Q: The target is the TNT domain-containing protein from Arsukibacterium sp. MJ3, possibly just one domain of it. The binder is an 83-residue minibinder. Here are the two starting chains.
Target sequence: MKLGKQTSKRLTRKVDDVVWPPNRGFDGDSVPASLIPGAKIDRFGSPHGTFVSPDGTPFSARSLPASSANKPLNTYVVVKPIQVEAGNAAPWFNQPGGGIQFELPKTVQELVDSGHLK
Starting binder sequence: MSEEELEKKIEEILKKLGLKIEPLPGVVGPSGNPFGQLVAQFSPREVRRRAKELGKEKEAEEYEKLMKEYKKLLRKLWEKEKQ
How does the starting design sit on the target?

A: Everything here, structures and outcomes alike, is computed by a prediction model; none of it has been tested at the bench. In the model, the binder's loop at Leu24 to Val28 runs beside the target's strands. Val28 pairs backbone to backbone with the target's Ser34, Gly26 does the same with Ile36, and Val27 lies against Leu35 and Phe102. Helix 2 brings Gln37 to the target's Ala33 and Ala40 to Gly87 and Asn88. Arg45, on helix 3, forms a salt bridge with the target's Asp27. On helix 4, Lys71 reaches Asp29, Arg75 pairs with Glu85, and Trp78 covers Pro32, Ala33 and Gln83.

Q: Take the first variant: Ala40 to Ile on helix 2, with Ser43 to Met in the loop after it. What happens?

A: It scores level with the parent sequence, which stays as it is. Ala40 touches the target's Gly87; Ile40 also reaches Ala86 and Ile100, and its backbone keeps the hydrogen bond to Asn88. Met43 adds Asp27 to Ser43's contact with Asn88. Arg45 loses its contact with the target's Pro91, which may offset some of the added nonpolar contact.

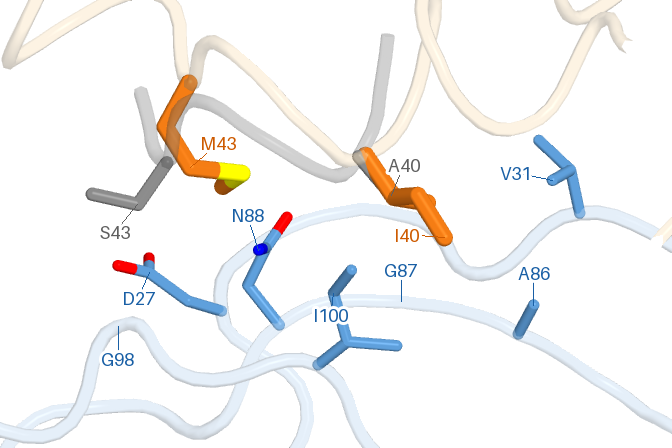
Ala40 to Ile and Ser43 to Met, old side chains gray and new ones orange, near the target's Asp27, Ala86, Asn88 and Ile100 in blue. The close-ups each come from a single predicted structure, whose polar contacts are dashed; the text follows the consensus of the predictions, so the two can differ.

Q: Next, the strand-pairing loop and helix 4: Gly26 to Asp and Leu74 to Ile?

A: The calculation finds no real difference, so the parent sequence is unchanged. Asp26 keeps the backbone pairing with the target's Ile36 and gains contact with Ala39. Ile74 trades Leu74's contact with the target's Val31 for one with Pro32. One nonpolar contact replaces another, which probably explains little change there.

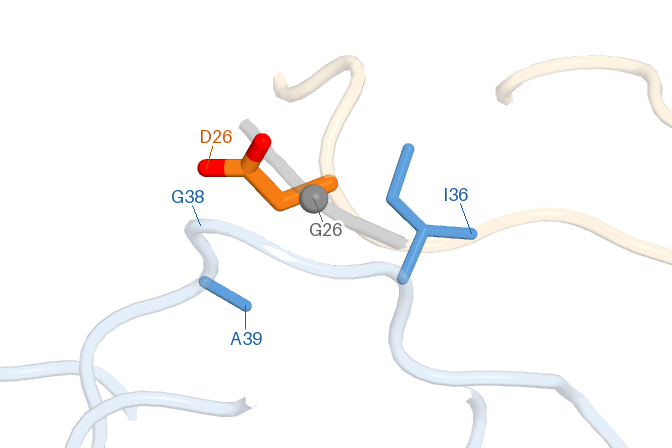
Gly26 to Asp beside the target's Ile36, Gly38 and Ala39.

Q: What about Val39 to Leu on helix 2, together with Phe42 to Ile in the following loop?

A: This variant scores above the parent sequence and replaces it, so Leu39 and Ile42 are carried forward. Neither position explains why directly: residue 39 has no lasting contact with the target before or after, and residue 42 only grazes the target's Asn88 both times. The visible gains are next door, where Gln37 now touches the target's Val31 and its side chain bonds to the backbone of Pro32, while Gln41 meets Ile100. The two replacements may act through the helix's position, but the contacts cannot prove it.

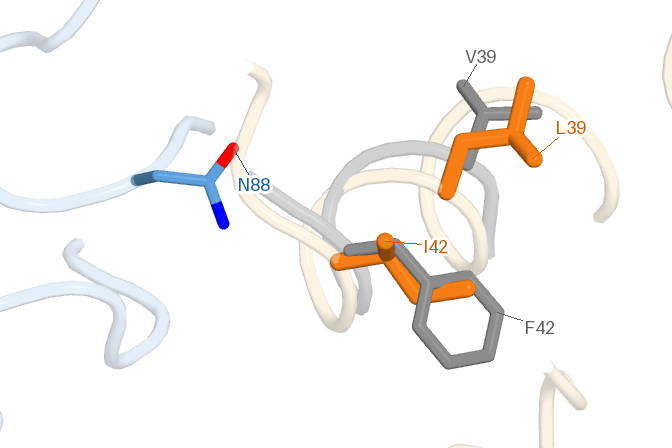
Val39 to Leu and Phe42 to Ile, with the target's Asn88.

Q: Now two phenylalanines: Gly26 to Phe in the loop and Arg75 to Phe on helix 4?

A: Computed binding goes down sharply, and the parent sequence stands. Phe26 keeps the backbone pairing with the target's Ile36 and adds contact with Ala39. At 75, Arg's salt bridge with the target's Glu85 and its hydrogen bond to the backbone of Ser30 both vanish, leaving Phe75 against Pro32. An uncharged ring cannot replace that charge pairing, a likely part of the loss, though Phe26 is not cleared.

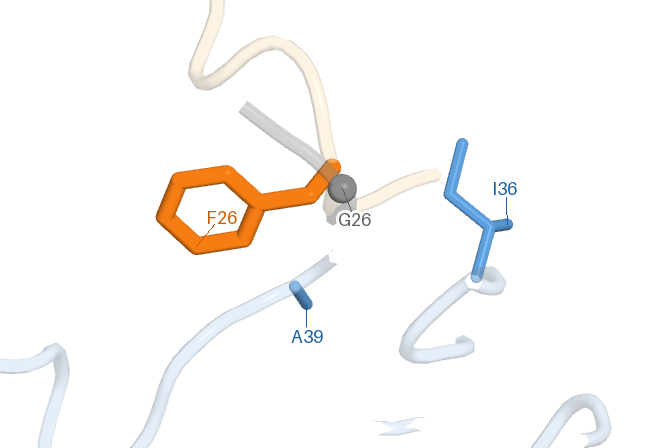
Gly26 to Phe beside the target's Ile36 and Ala39.

Q: And Leu39 to Asn on helix 2 with Ser43 to Lys in the loop?

A: It is strongly disfavored by the calculation, so Leu39 and Ser43 stay. Asn39 merely brushes the target's Val31 and Asn88, where Leu39 had no lasting contact. Lys43 keeps Ser43's contact with Asn88 and adds Gly98. Meanwhile Gln37 loses its contacts with the target's Val31, Pro32 and Ala33. Putting a polar side chain where a nonpolar one sat may disturb the helix, but the pair cannot be separated.

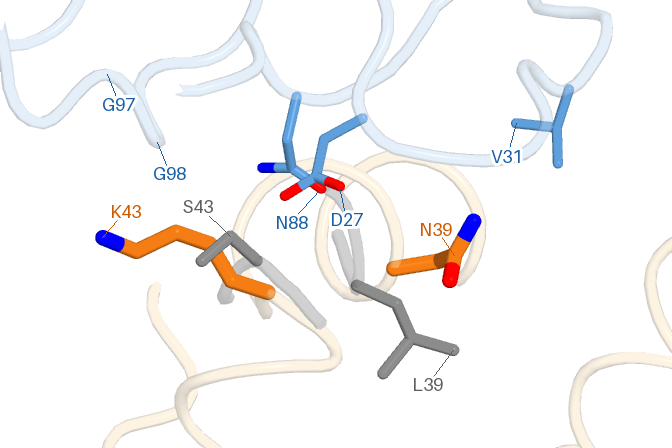
Leu39 to Asn and Ser43 to Lys, near the target's Val31, Asn88 and Gly98.

Q: Try Val27 to Ile in the loop and Lys71 to Leu on helix 4.

A: The pair is predicted to diminish binding, and the parent sequence is kept. Ile27 actually touches more, adding the target's Ala33 and Leu35 to Val27's contact with Phe102. Leu71 still lies against Asp29 and Val31 but cannot make Lys71's hydrogen bond to the backbone of Asp29. Losing that polar link is a plausible cost, with Ile27's share unknown.

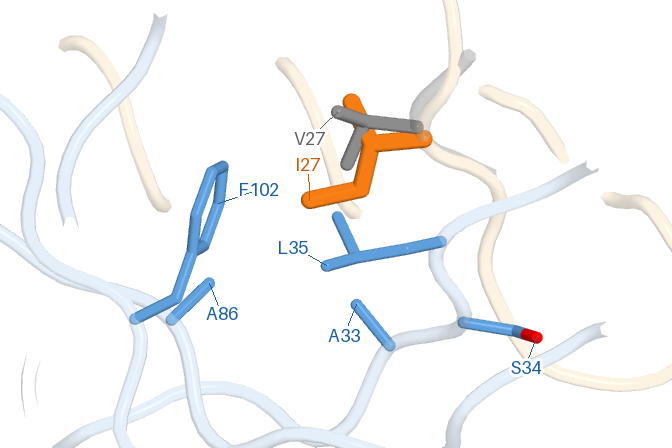
Val27 to Ile among the target's Ala33, Leu35 and Phe102.

Q: What do two valines do: Ile42 to Val in the loop and Pro44 to Val at the start of helix 3?

A: Nothing much: the variant scores about even, and the parent sequence carries on. Residue 42 grazes the target's Asn88 either way. Pro44 rests on the target's Asp27, and Val44 loses that contact. A nonpolar side chain probably gains little from an acidic neighbor, so its loss may cost little.

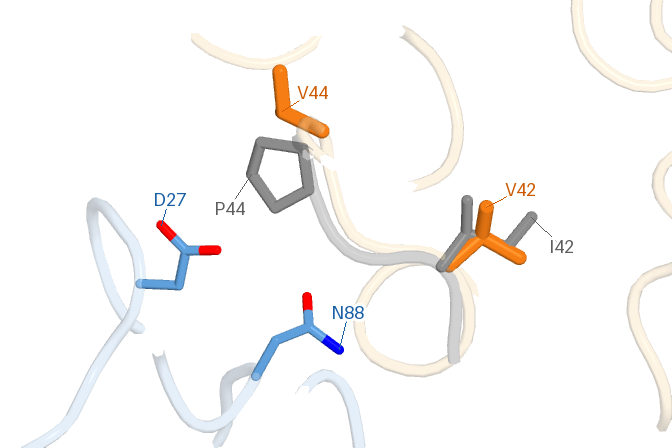
Ile42 to Val and Pro44 to Val, near the target's Asp27 and Asn88.

Q: Arg45 to Leu on helix 3, with Trp78 to Arg on helix 4?

A: The variant scores far below the parent sequence, which remains. Leu45 still touches the target's Asp27 and Pro91 but has no salt bridge. Arg78 gains a salt bridge with Glu85 and hydrogen bonds to the backbone of Ala33 and Val84, yet gives up Trp78's nonpolar contact with Ala33 and Ser34. Losing the broad aromatic surface probably hurts, though Leu45 may share the blame.

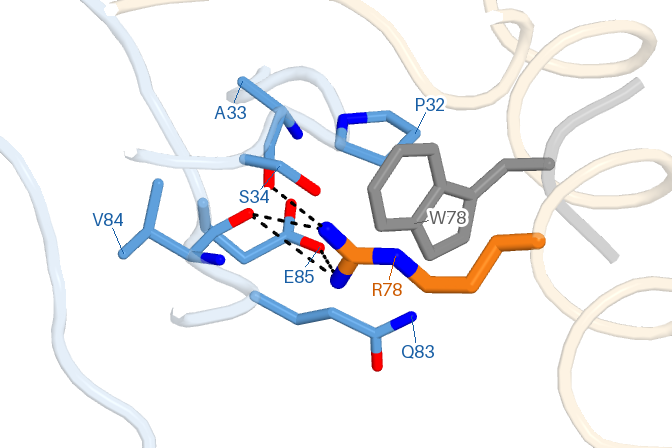
Trp78 to Arg, near the target's Pro32, Ala33, Val84 and Glu85.

Q: Then Pro25 to Met in the loop and Arg45 to Lys on helix 3?

A: Here too the predicted loss is large, and neither replacement is kept. Residue 25 skims the target's Ala39 before and after. Lys45 keeps the positive charge of Arg45 but not its salt bridge with the target's Asp27, and it only just reaches Pro91. Ser43 also comes away from Asn88. The contacts do not show which replacement does the damage.

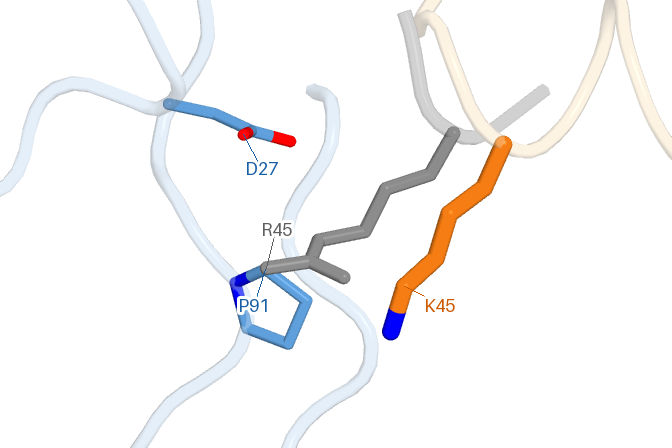
Arg45 to Lys beside the target's Asp27 and Pro91.

Q: Gly29 to Ser and Ser43 to Pro, both in loops?

A: Computed binding goes down, so the parent sequence holds. Ser29 makes a glancing contact with the target's Ser34 instead of Pro32, and Pro43 keeps Ser43's contact with Asn88. Elsewhere, Gln37 loses its contacts with the target's Val31, Pro32 and Ala33. Glycine is flexible and proline rigid, so either replacement might reshape its loop; which one matters is unresolved.

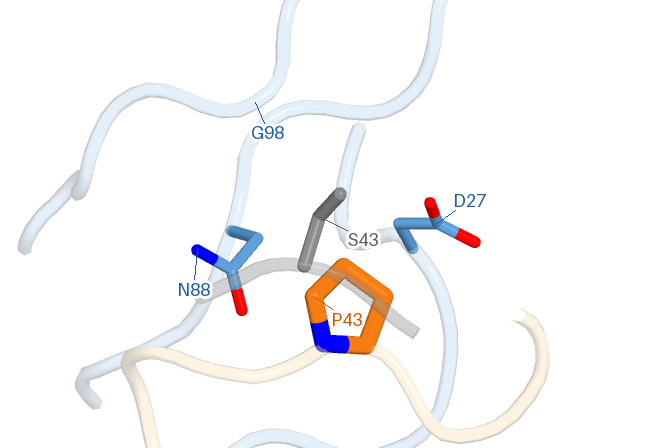
Ser43 to Pro, near the target's Asp27, Asn88 and Gly98.

Q: How about Val27 to Leu in the loop with Lys82 to Leu near the end of helix 4?

A: This one falls far below the parent sequence, which is retained. Leu27 adds the target's Ala33 and Leu35 to the Phe102 contact, while residue 82 just reaches Gln83 in both versions. Again Gln37 lets go of Val31, Pro32 and Ala33. Leu27's extra bulk may fit poorly, but so large a loss is not explained by the contacts.

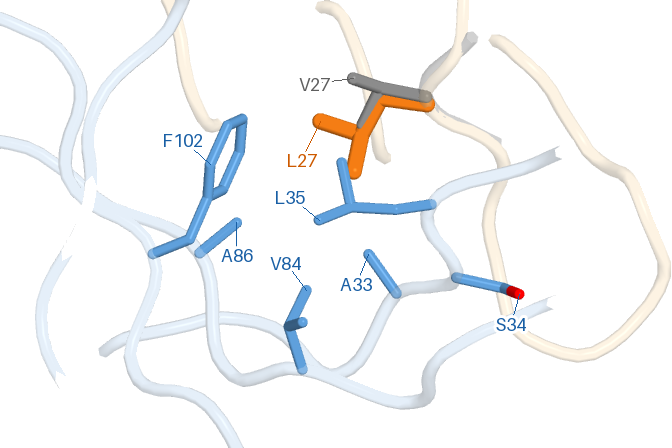
Val27 to Leu among the target's Ala33, Leu35 and Phe102.

Q: Now Ala40 to Ser on helix 2 and Lys71 to Arg on helix 4.

A: The calculation disfavors the variant, and the parent sequence keeps its place. Ser40 retains the contact with the target's Gly87 and the backbone hydrogen bond to Asn88, but loses Ile100. Arg71 still touches Asp29 and Val31 without Lys71's hydrogen bond to the backbone of Asp29. A polar side chain facing nonpolar Ile100 may be one cost and the missing bond another.

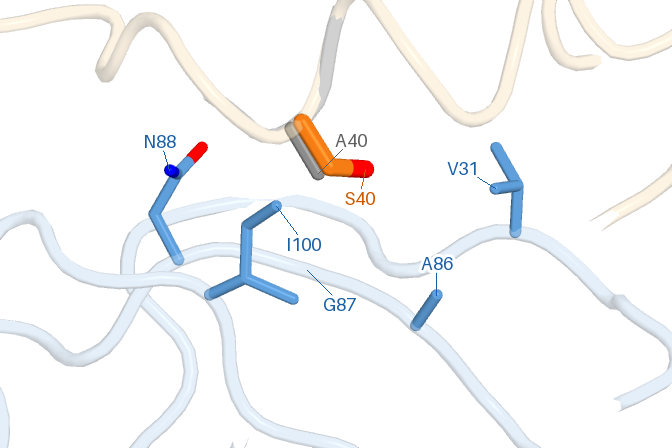
Ala40 to Ser, near the target's Gly87, Asn88 and Ile100.

Q: Ile21 to Leu in the loop, with Ala40 to Ile on helix 2?

A: The pair is predicted to boost binding, and it becomes the new parent sequence, with Leu21 and Ile40 on board. Residue 21 has no lasting target contact in either version. Ile40 adds the target's Ala86 to Gly87 and Ile100, and its backbone still bonds to Asn88. More nonpolar surface there is a reasonable explanation, but Leu21's part is unknown, and Ile40 scored only level when paired with Met43 in the starting design.

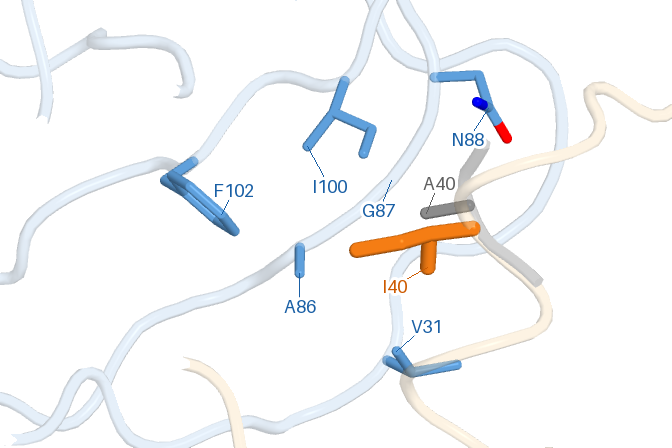
Ala40 to Ile, near the target's Ala86, Gly87, Asn88 and Ile100.

Q: Two more valines: Gln37 to Val on helix 2 and Arg45 to Val on helix 3?

A: There is no clear change in score, so the parent sequence stays. Val37 loses the hydrogen bond to the backbone of the target's Pro32 and just grazes Ala33. Val45 keeps Pro91 but loses both contact and salt bridge with Asp27. Ser43 gains contact with Gly98. The computed score evidently tolerates losing these polar links together, though the contacts do not say why.

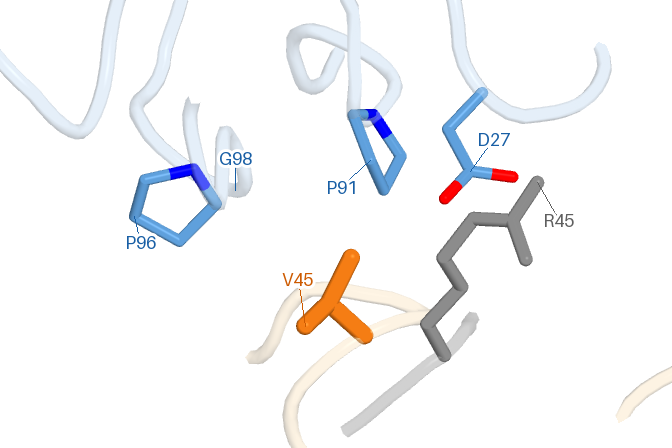
Arg45 to Val, near the target's Asp27, Pro91 and Gly98.

Q: Gly36 to Asp on helix 2 and Arg75 to Gln on helix 4?

A: Computed binding drops by a large margin, and the parent sequence survives intact. Residue 36 has no lasting target contact before or after. Gln75, however, loses everything Arg75 had: the salt bridge with the target's Glu85, the hydrogen bond to the backbone of Ser30, and the contact with Pro32. Without a positive charge it cannot pair with Glu85, a likely cause, although Asp36 could contribute.

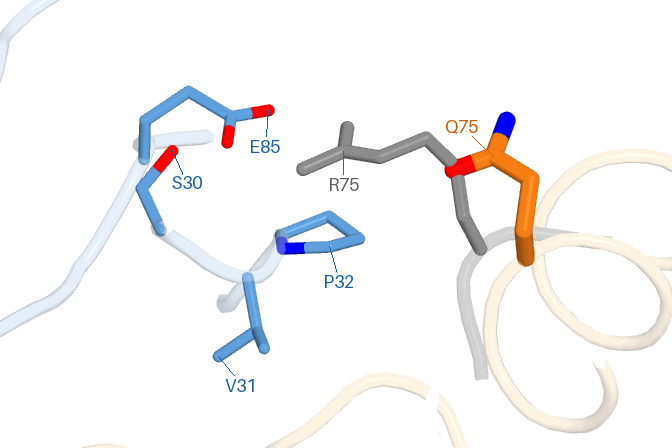
Arg75 to Gln, near the target's Ser30, Pro32 and Glu85.

Q: Ile42 to Val in the loop, with Leu74 to Phe on helix 4?

A: It scores below the parent sequence and is not carried forward. Residue 42 grazes the target's Asn88 as before. Phe74 keeps Val31 and adds Pro32, yet Gln37 loses its contacts with Pro32 and Ala33. Since Val42 was part of an even-scoring pair earlier, the bulkier Phe74 is the likelier problem, perhaps by shifting the helices.

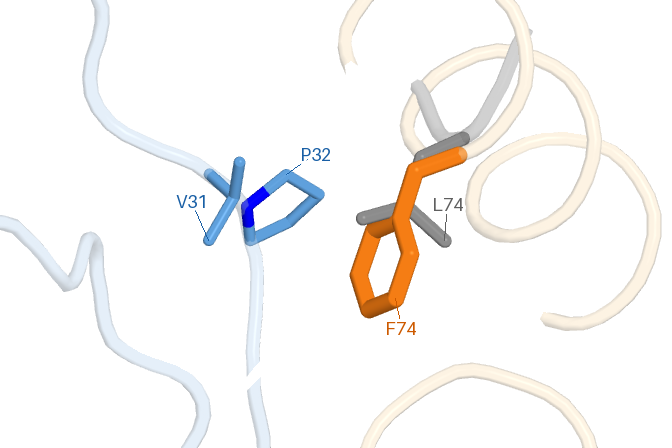
Leu74 to Phe beside the target's Val31 and Pro32.

Q: Val27 to Ile again, this time with Lys71 to Ala on helix 4?

A: The calculation puts this variant below the parent sequence, which stands. As before, Ile27 adds the target's Ala33 and Leu35 to Phe102. Ala71 is too short to do more than skim Asp29, Ser30 and Val31, and Lys71's hydrogen bond to the backbone of Asp29 is gone. That loss plausibly matters, but Ile27 is again present.

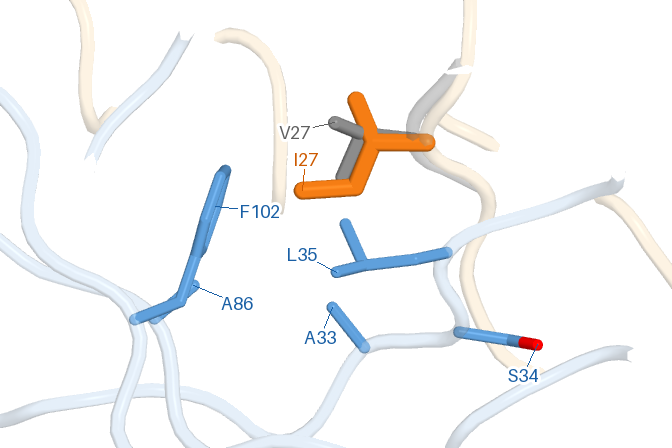
Val27 to Ile among the target's Ala33, Ser34, Leu35 and Phe102.

Q: And Gly26 to Leu in the loop with Pro44 to Arg at the start of helix 3?

A: Computed binding goes up, and both replacements join the parent sequence. Leu26 keeps the backbone pairing with the target's Ile36 and adds nonpolar contact with Ala39 and Pro54. Arg44 still touches Asp27, now with a salt bridge. Opposite charges at 44 and nonpolar contact at 26 both make sense, but the credit cannot be divided.

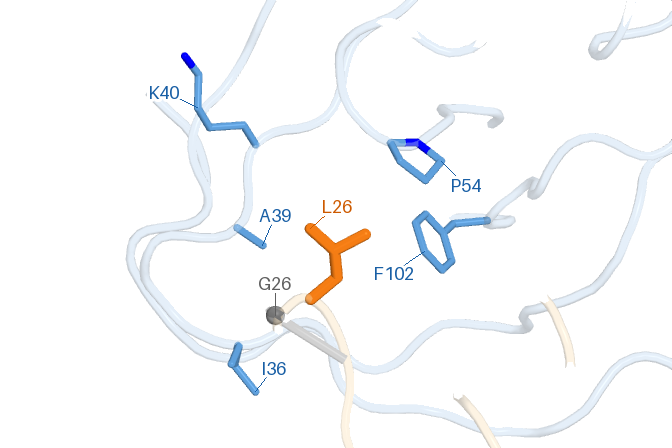
Gly26 to Leu, near the target's Ile36, Ala39 and Pro54.

Q: Where does that leave the design?

A: That last variant is the overall best, and it scores far above the starting design. It carries six replacements: Ile21 to Leu, Gly26 to Leu, Val39 to Leu, Ala40 to Ile, Phe42 to Ile and Pro44 to Arg.
Final binder sequence: MSEEELEKKIEEILKKLGLKLEPLPLVVGPSGNPFGQLLIQISRREVRRRAKELGKEKEAEEYEKLMKEYKKLLRKLWEKEKQ

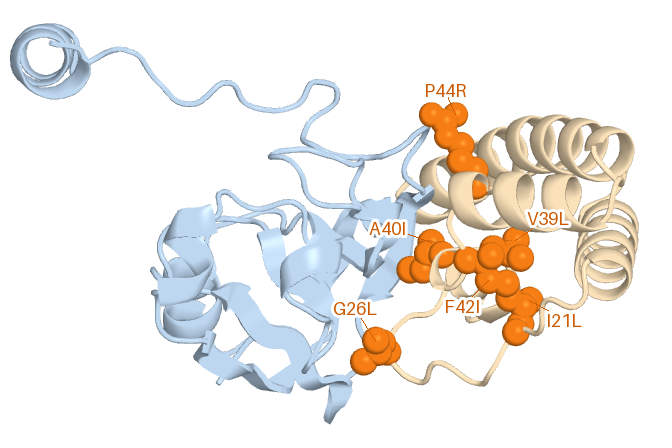
The whole final complex, target pale blue and binder pale orange, with the side chains that differ from the start as orange spheres.

Q: What does this target want from a binder?

A: The predictions favor a nonpolar loop and helix face against the strands, ringed by positive charge. On helix 4, keep Arg75 for the target's Glu85 and Ser30: both variants lacking it score far lower. Keep Lys71 for the backbone of Asp29, since Leu, Arg and Ala all lose that bond in lower-scoring pairs. Trp78 looks valuable as a broad aromatic surface, though its only test came with a change at 45. Leu74 accepts Ile, while Phe appears too bulky.

In the loop, Val27 seems best left alone: Ile and Leu touch more of the target, yet appear only in losing pairs. Position 26 favors Leu over the target's Ala39 and Pro54, with its backbone pairing to Ile36 intact. Position 40 favors Ile near Ala86 and Ile100, and Ser looks worse. Arg44 suits acidic Asp27. Arg45 also pairs with Asp27, but that bridge seems dispensable, because Val45 scored level alongside Val37.

Avoid Asn at 39, and be wary of Lys or Pro at 43. Most of these lessons come from paired replacements, so they are leads to test one at a time. Above all, more contact alone does not guarantee a better predicted binder.